Biochemist: A tryptophan sits right beside a phenylalanine on a helix at this site. What protein is it, and what is binding there?

Structural biologist: The target is a polymerase beta nucleotidyltransferase domain-containing protein from Bacillales, possibly just one domain of it, and the binder is a nanobody. Every structure and binding effect we discuss is predicted by computer, not measured.

Biochemist: I number each chain sequentially, with no antibody scheme.

The target reads: MEENRERILMALKGIITDTLHDTDAKVYLFGSWAREEEKQSSDIDIAVESNSRISSSKWFELHDIIEESTIPYRVDIVNLEHASSALIKNVKKEGILWSGFGND

The starting nanobody, our running best to begin with, reads: QVQLVESGGGLVQAGGSLRLSCGASGTFWTKNAVGWYRQASGKQRELVASIDDDESPDYADSVKGRFTISRDNAKNTVYLQMNSLKPEDTAVYYCKAFDVSGPNFRLYWGQGTQVTVSS

The two are predicted to dock like this:
């Protein structure tokens, strides 16, 4: 399990950044996987933040590619636009930025 | 738990039309995006049409101009009108939905309805 950690995260990061490359989305890894405290049953928690609305077809595409991937964990994707302020603060505090770095 | 139920599939001759329905209970559709997928034997499942919670539709190139997605929130139903059907449209058709209003995307699938287009 630990031997595959970096391979799994690199695969997931590639899927998400490729799918969202044409958006202004910022993508964070957060939760137990970001803290390196994940267990066998731990979901991979991903947060997405965007200034502009991401279309429903883009969300369908993202979920489809992840579902059809070989990633052996459930991936929970959180849209920060609709998240509580407590969750947003936690993601900004402990999250690891994967993409969207640099733009306003 | 919400169940999506597809209906309207069947056998039709090329050039014909079918209207698929995807139903759910409660106020489910007012906060959900809906996609119609199809899977032909031996092929990957593909998204053919989707409709946002604001009724903005989107279509795959292979069906654009022939298929129309629509929603009736009063009836908790999403429709796929399929016109000018071709044998390559033969597939099991599924509806999928997810909640666009919450922070966590909760996905729902239907069980599928068979569409067979004969030449």
């Amino acid at each position: 399990m630990e031997e595959n950690r970096e391979r799994i995260l690199m695969a997931l990061k590639g899927i998400i950044t490729d799918t969202l490359h044409d958006t202004d989305a910022k993508v964070y890894l957060f939760g137990s996987w970001a803290r390196e405290e994940e267990k066998q049953s731990s979901d991979i928690d991903i947060a997405v933040e965007s200034n502009s609305r991401i279309s429903s077809s883009k969300w369908f595409e993202l979920h489809d590619i992840i579902e059809e991937s070989t990633i052996p964990y459930r991936v929970d994707i959180v849209n920060l636009e609709h998240a509580s302020s407590a969750l947003i603060k936690n993601v900004k505090k402990e999250g690891i930025l994967w993409s969207g770095f640099g733009n306003d | 738990q919400v169940q999506l139920v597809e209906s309207g599939g069947g056998l039709v001759q090329a050039g014909g039309s079918l209207r698929l329905s995807c139903g759910a209970s409660g106020t489910f559709w007012t906060k959900n995006a809906v996609g119609w997928y199809r899977q032909a034997s031996g092929k990957q499942r593909e998204l053919v049409a989707s409709i946002d919670d604001d009724e903005s539709p989107d279509y795959a190139d292979s069906v654009k101009g022939r298929f129309t997605i629509s929603r009736d929130n009063a009836k908790n139903t999403v429709y796929l009108q399929m016109n000018s059907l071709k044998p390559e449209d033969t597939a099991v058709y599924y509806c999928k939905a997810f909640d666009v209003s919450g922070p966590n995307f909760r996905l729902y699938w239907g069980q599928g309805t068979q569409v067979t287009v004969s030449s």

So that aromatic pair is the target's W59 and F60. Do G35L, V100L and N104H together make this a better binder?

Structural biologist: No, a worse one, by prediction. Originally V100 in CDR3 hydrogen-bonds through its backbone to the target's H82, while G35 and N104 only graze the target. The mutant has no reliable pose, so I can't single out a cause.

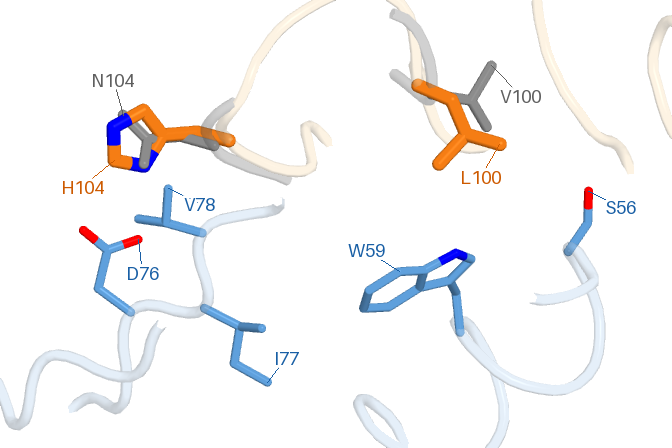
The binder's N104H and V100L are shown near target W59, I77 and V78, with old side chains gray, new ones orange and target residues blue. Each close-up shows one of several predicted models, with close polar atoms joined by dashes; the discussion ignores those that don't recur across predictions.

Biochemist: Is binding enhanced by D58Y, F98W and P103E?

Structural biologist: No, it is predicted to diminish. All alter interface residues: D58 hydrogen-bonds to the target's S57, F98 lies against its W59 and F60, and P103 pairs backbones with its N79. Their replacements yield no trustworthy complex to inspect.

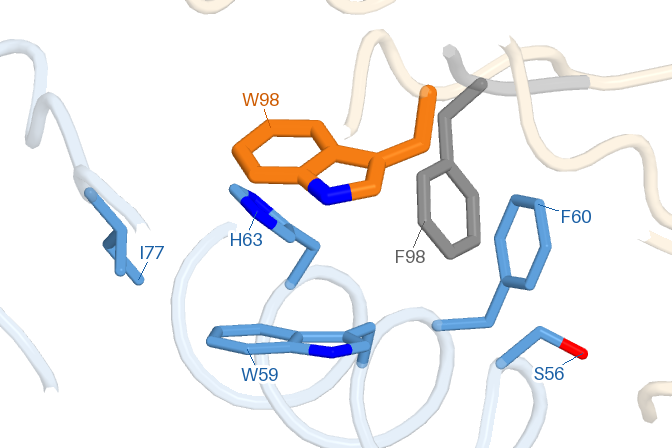
F98W is shown with target W59, F60 and H63.

Biochemist: Would S50G make binding worse or better?

Structural biologist: Worse, in the model, and the pose becomes uncertain. S50 in CDR2 rests against the target's F60. Glycine removes that side chain and loosens the backbone, either of which could matter.

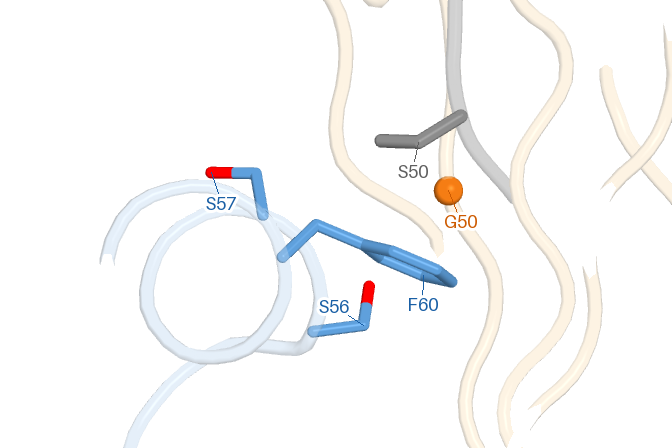
S50G is shown with target S56, S57 and F60.

Biochemist: Does the V100F mutant hold on more tightly?

Structural biologist: Seemingly not; its predicted grip stays similar. The backbone hydrogen bond to the target's H82 gives way to packing against that histidine, perhaps an even trade.

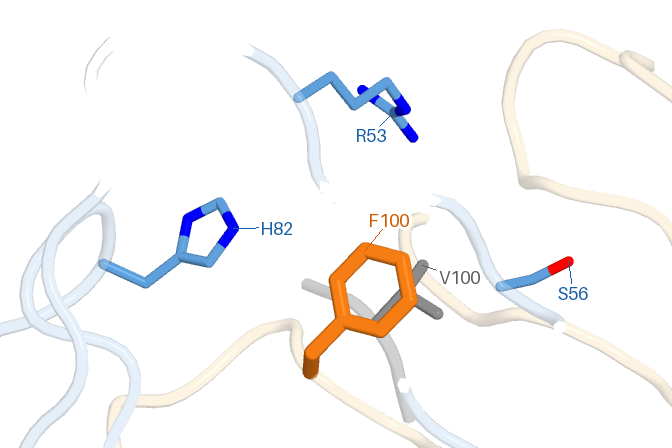
V100F is shown with target R53, S56 and H82.

Biochemist: Tell me whether L107D gains or loses affinity.

Structural biologist: Neither; computed affinity is about unchanged. This CDR3 leucine leans on the target's H63. Aspartate hydrogen-bonds to it instead, but sits near the target's like-charged E67, and contacts with its S56 and H82 go. The effects may cancel.

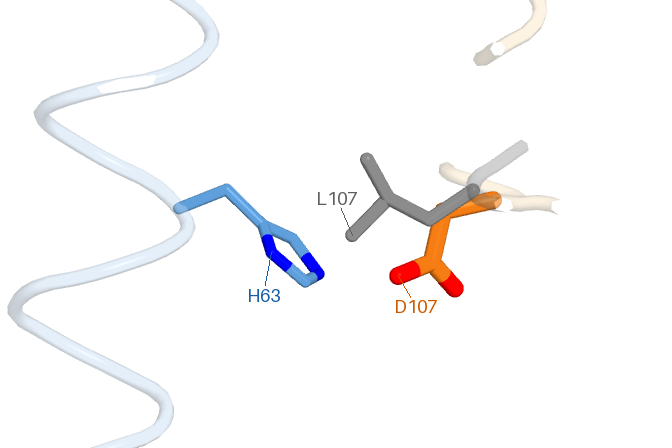
L107D is shown with target H63.

Biochemist: Does a mutant with K96H, F105W and L107V retain, exceed or fall short of the running best's binding?

Structural biologist: It is predicted to fall short, with no dependable pose. K96 in CDR3 forms salt bridges to the target's D64 and E67, which a shorter, mostly neutral histidine would struggle to keep. But F105, nestled against the target's W59, H63 and I77, changes too, as does L107, so the blame stays open.

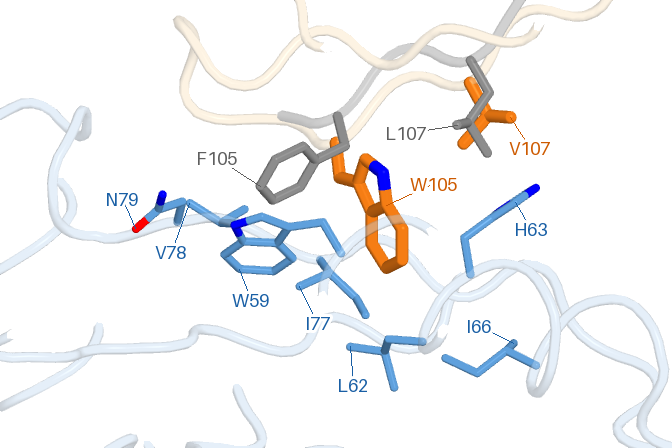
F105W and L107V are shown with target W59, L62, H63 and I77.

Biochemist: Do A33L, V34I and P103R make a better binder?

Structural biologist: Yes, the prediction improves, and this becomes the running best. In CDR1, A33 hardly reaches the target, whereas leucine packs against its S56, W59 and F60. Position 34 still just brushes F60, and R103 gives up proline's backbone bond to the target's N79. The binder's S50 takes over from D52 in contacting S56. Covering the aromatic pair with leucine is a plausible gain, though no mutant isolates it.

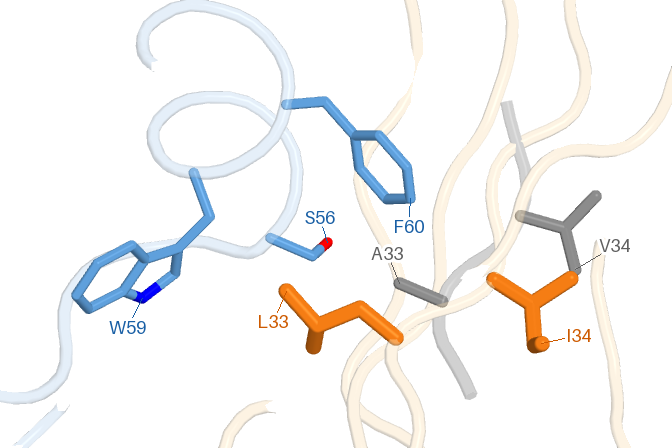
A33L and V34I are shown with target S56, W59 and F60.

Biochemist: Is binding enhanced by I34P, D53G and G102T?

Structural biologist: No, it is predicted to be greatly diminished, and no convincing pose emerges. Glycine removes the salt bridge from the binder's D53 to the target's R53. I34 and G102 make only glancing contact, but proline or threonine could distort the backbone there.

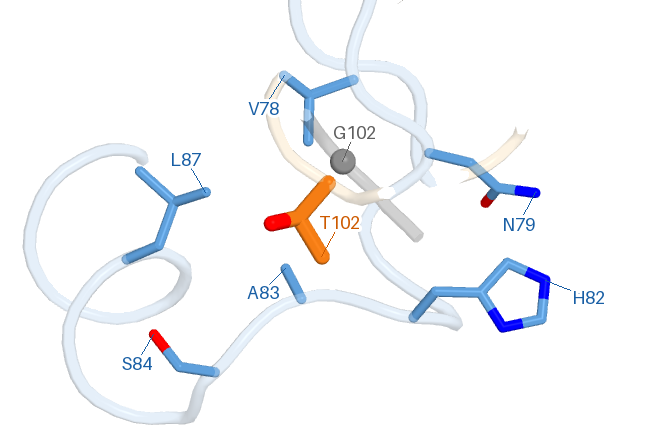
G102T is shown with target V78, N79 and L87.

Biochemist: Would D54N, S101D and G102A make things worse or better?

Structural biologist: Neither, as computed. N54 in CDR2 still lies against the target's R53 without aspartate's salt bridge, perhaps tolerable because the binder's D52 and D53 remain. Positions 101 and 102 stay peripheral.

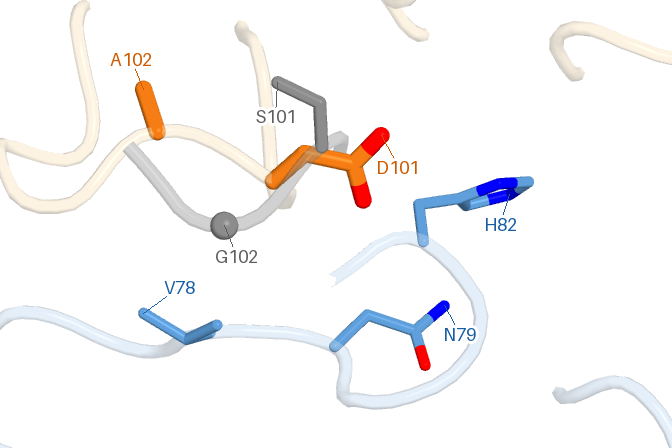
G102A and S101D are shown with target V78, N79 and H82.

Biochemist: Does G102L hold on more tightly?

Structural biologist: Seemingly not; the modelled grip is similar. Glycine skims the target's V78, N79 and L87, and leucine finds no lasting contact, so its greasy surface apparently goes unused. K96 also loses its bridge to the target's E67.

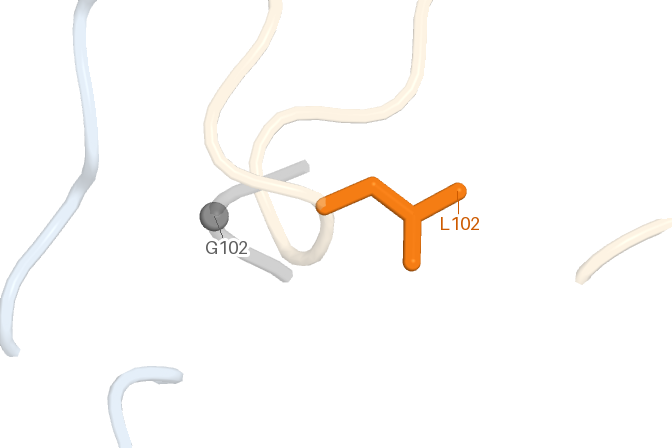
G102L is shown with the old binder laid onto the new pose and no target residue close enough to draw.

Biochemist: Does affinity rise or fall with D54E, K96Y and R106D?

Structural biologist: Predicted affinity falls, and the pose shifts. Y96 keeps lysine's contact with the target's F60 but cannot form salt bridges to D64 and E67, and the binder's framework Y37 lets go of D64 too. E54 leaves the target's R53. R106D removes a like-charge encounter with the target's R74, but any benefit seems outweighed.

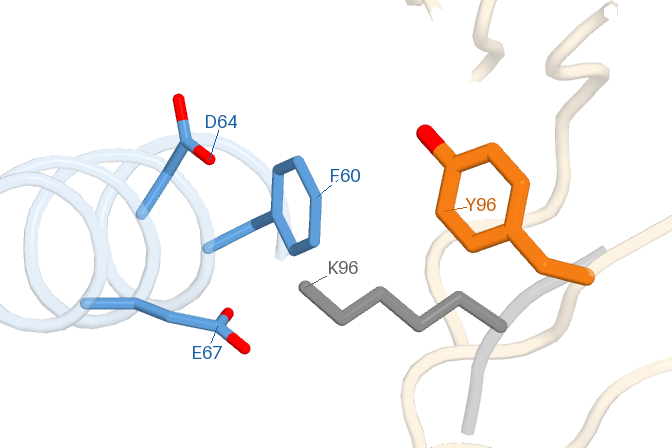
K96Y is shown with target F60, D64 and E67.

Biochemist: Does F98L retain, exceed or fall short of the running best's binding?

Structural biologist: It exceeds it in the prediction, and we carry it forward. Leucine touches the target's W59, F60 and H63, just as phenylalanine does. The binder's V100 now packs on W59 and pairs backbones with the target's N79, although K96 loses E67. I infer that the smaller side chain lets CDR3 settle better.

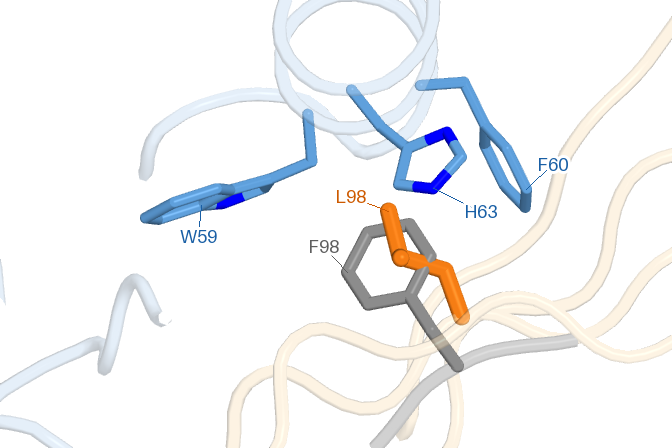
F98L is shown with target W59, F60 and H63.

Biochemist: Do S50D, L98R and F105L make a better binder?

Structural biologist: No, a far worse one by prediction, without a credible pose. S50 hydrogen-bonds to the target's S56 and S57 beside F60, and L98 lies on the aromatic pair. Burying charges there is probably costly, but F105 also loses the ring that meets the target's H63 and I77.

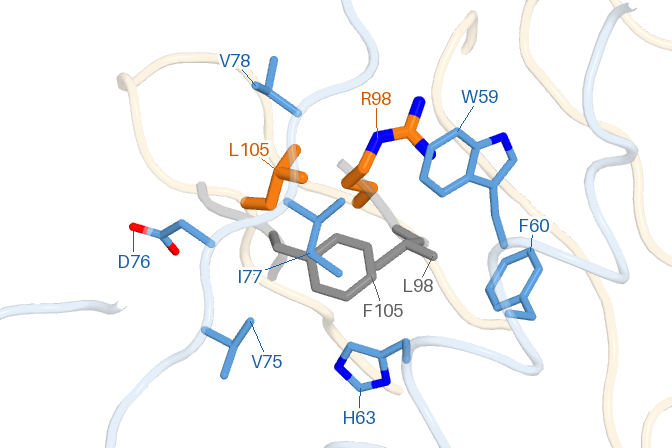
F105L and L98R are shown with target W59, F60, H63 and I77, the mutant laid onto the earlier design's pose.

Biochemist: Is binding enhanced by L33I, I51Y and F105S?

Structural biologist: No, computed binding is diminished. I33 keeps leucine's partners, and position 51 remains marginal. S105 hydrogen-bonds to the backbone of the target's I77 but gives up phenylalanine's packing on H63, D76 and I77, which makes it my main suspect.

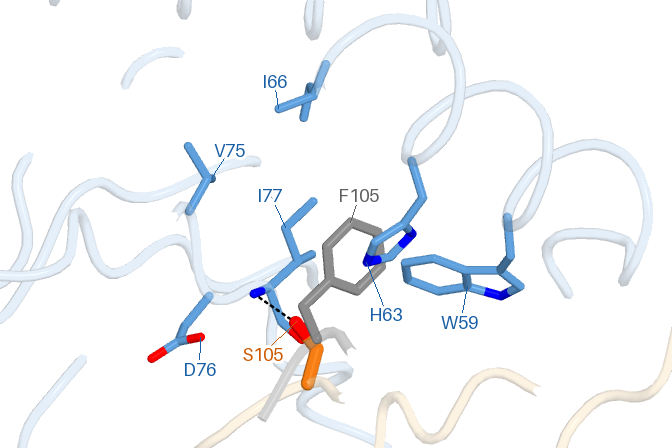
F105S is shown with target H63, D76 and I77.

Biochemist: Would L107G make binding worse or better?

Structural biologist: Better, the model says, so it joins the running best. Leucine packs on the target's F60 and H63, while glycine scarcely touches H63. Yet the binder's F105 gains the target's W59 and L62, plus a backbone hydrogen bond to H63. Extra room or flexibility may let that ring seat more deeply.

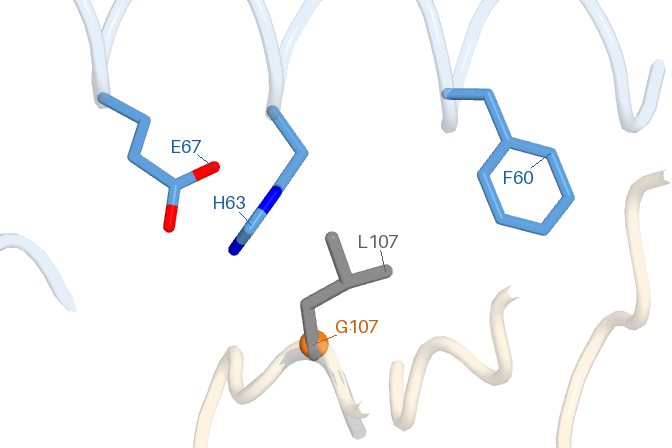
L107G is shown with target F60, H63 and E67.

Biochemist: Does F105L alone hold on more tightly?

Structural biologist: Seemingly not; its predicted grip loosens. Leucine keeps the target's W59 and I77, and pairs backbones with I77, but loses L62, H63 and D76. Phenylalanine's broad ring appears to fill this spot better.

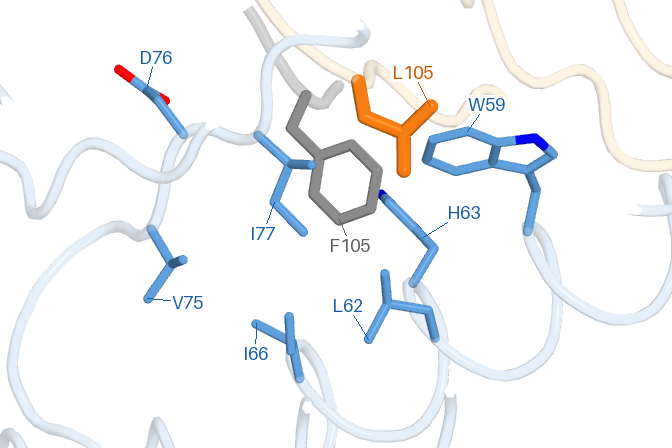
F105L is shown with target W59, L62, H63 and I77.

Biochemist: Is affinity gained or lost with S50Y, D54P and G102N?

Structural biologist: Lost, according to the prediction. Y50 packs on the target's S56, S57 and F60 without serine's hydrogen bonds, and the binder's D58 releases S57. P54 abandons the target's R53, while N102 stays at the fringe. The disrupted polar contacts of CDR2 may account for it.

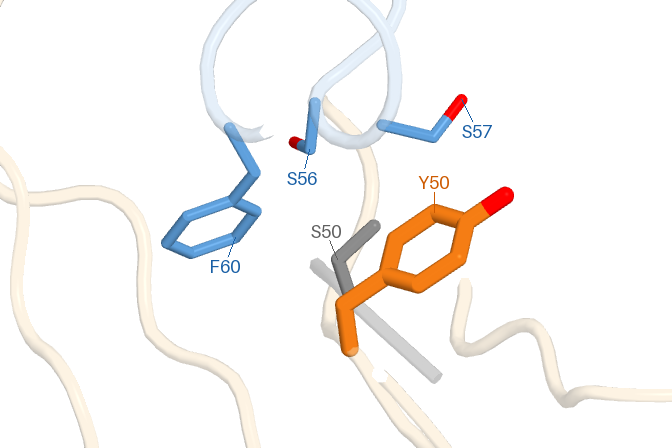
S50Y is shown with target S56, S57 and F60.

Biochemist: With D52T, D54Y and K96F, is the running best's binding retained, exceeded or missed?

Structural biologist: The mutant is predicted to fall far short. T52 and Y54 cannot form salt bridges to the target's R53, and the binder's D53 loses its bridge too. F96 packs on the target's F60 and H63 but forfeits lysine's bonds to H63 and D64. Charge pairing vanishes on both flanks of the aromatic pair, a likely cause, though I can't apportion it.

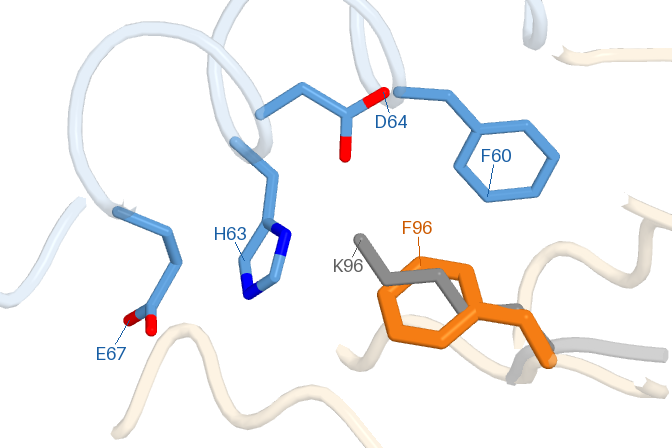
K96F is shown with target F60, H63 and D64.

Biochemist: Does V100F make a better binder in this background?

Structural biologist: No, it is predicted to be much the same. Phenylalanine keeps the target's W59 and adds packing on I77 and N79, but loses valine's backbone bond to N79. Again packing seems merely to replace a hydrogen bond.

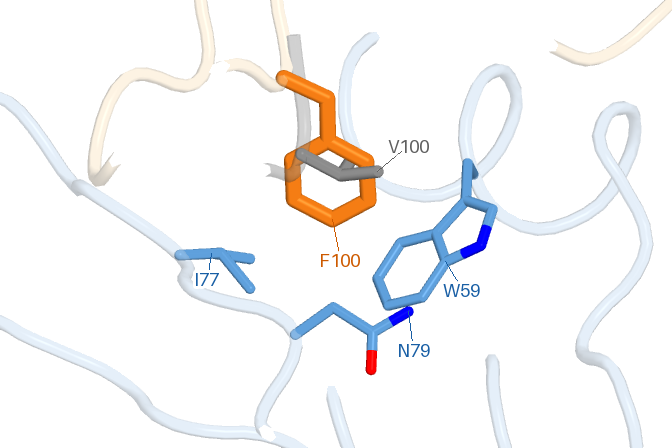
V100F is shown with target W59, I77 and N79.

Biochemist: Which design comes out best overall?

Structural biologist: The one carrying A33L, V34I, P103R, F98L and L107G. It is predicted to bind far better than the start, with a confidently modelled interface.

Its sequence is: QVQLVESGGGLVQAGGSLRLSCGASGTFWTKNLIGWYRQASGKQRELVASIDDDESPDYADSVKGRFTISRDNAKNTVYLQMNSLKPEDTAVYYCKALDVSGRNFRGYWGQGTQVTVSS

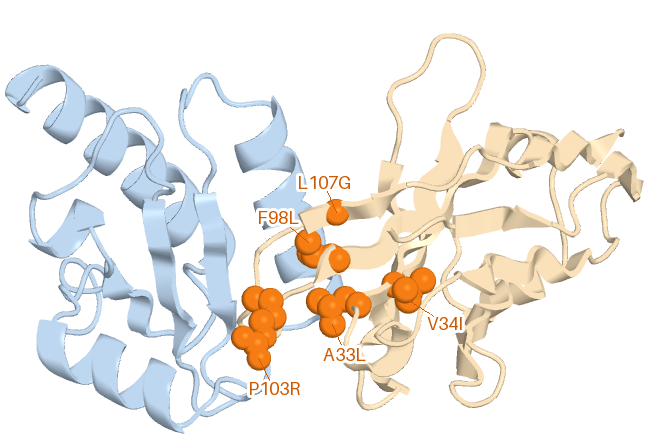
The whole final complex is shown, target pale blue and binder pale orange, with side chains that differ from the start as orange spheres.

Biochemist: What does this target want from a binder?

Structural biologist: The predictions favor well-fitted hydrophobic cover for the target's W59, F60 and H63: leucines at binder positions 33 and 98, phenylalanine at 105 reaching to the target's L62 and I77, and glycine at 107, apparently making room. Around that core they favor polar partners: the binder's S50 and D58 for the target's S56 and S57, CDR2 aspartates for its R53, and the binder's K96 and Y37 for its D64.

They argue against shrinking F105 or replacing S50 with glycine. Less certainly, since those edits come in groups, they discourage charges at 50 and 98, replacing K96, and stripping away the acids facing R53. Extra bulk at binder positions 100 and 102 brings no predicted gain.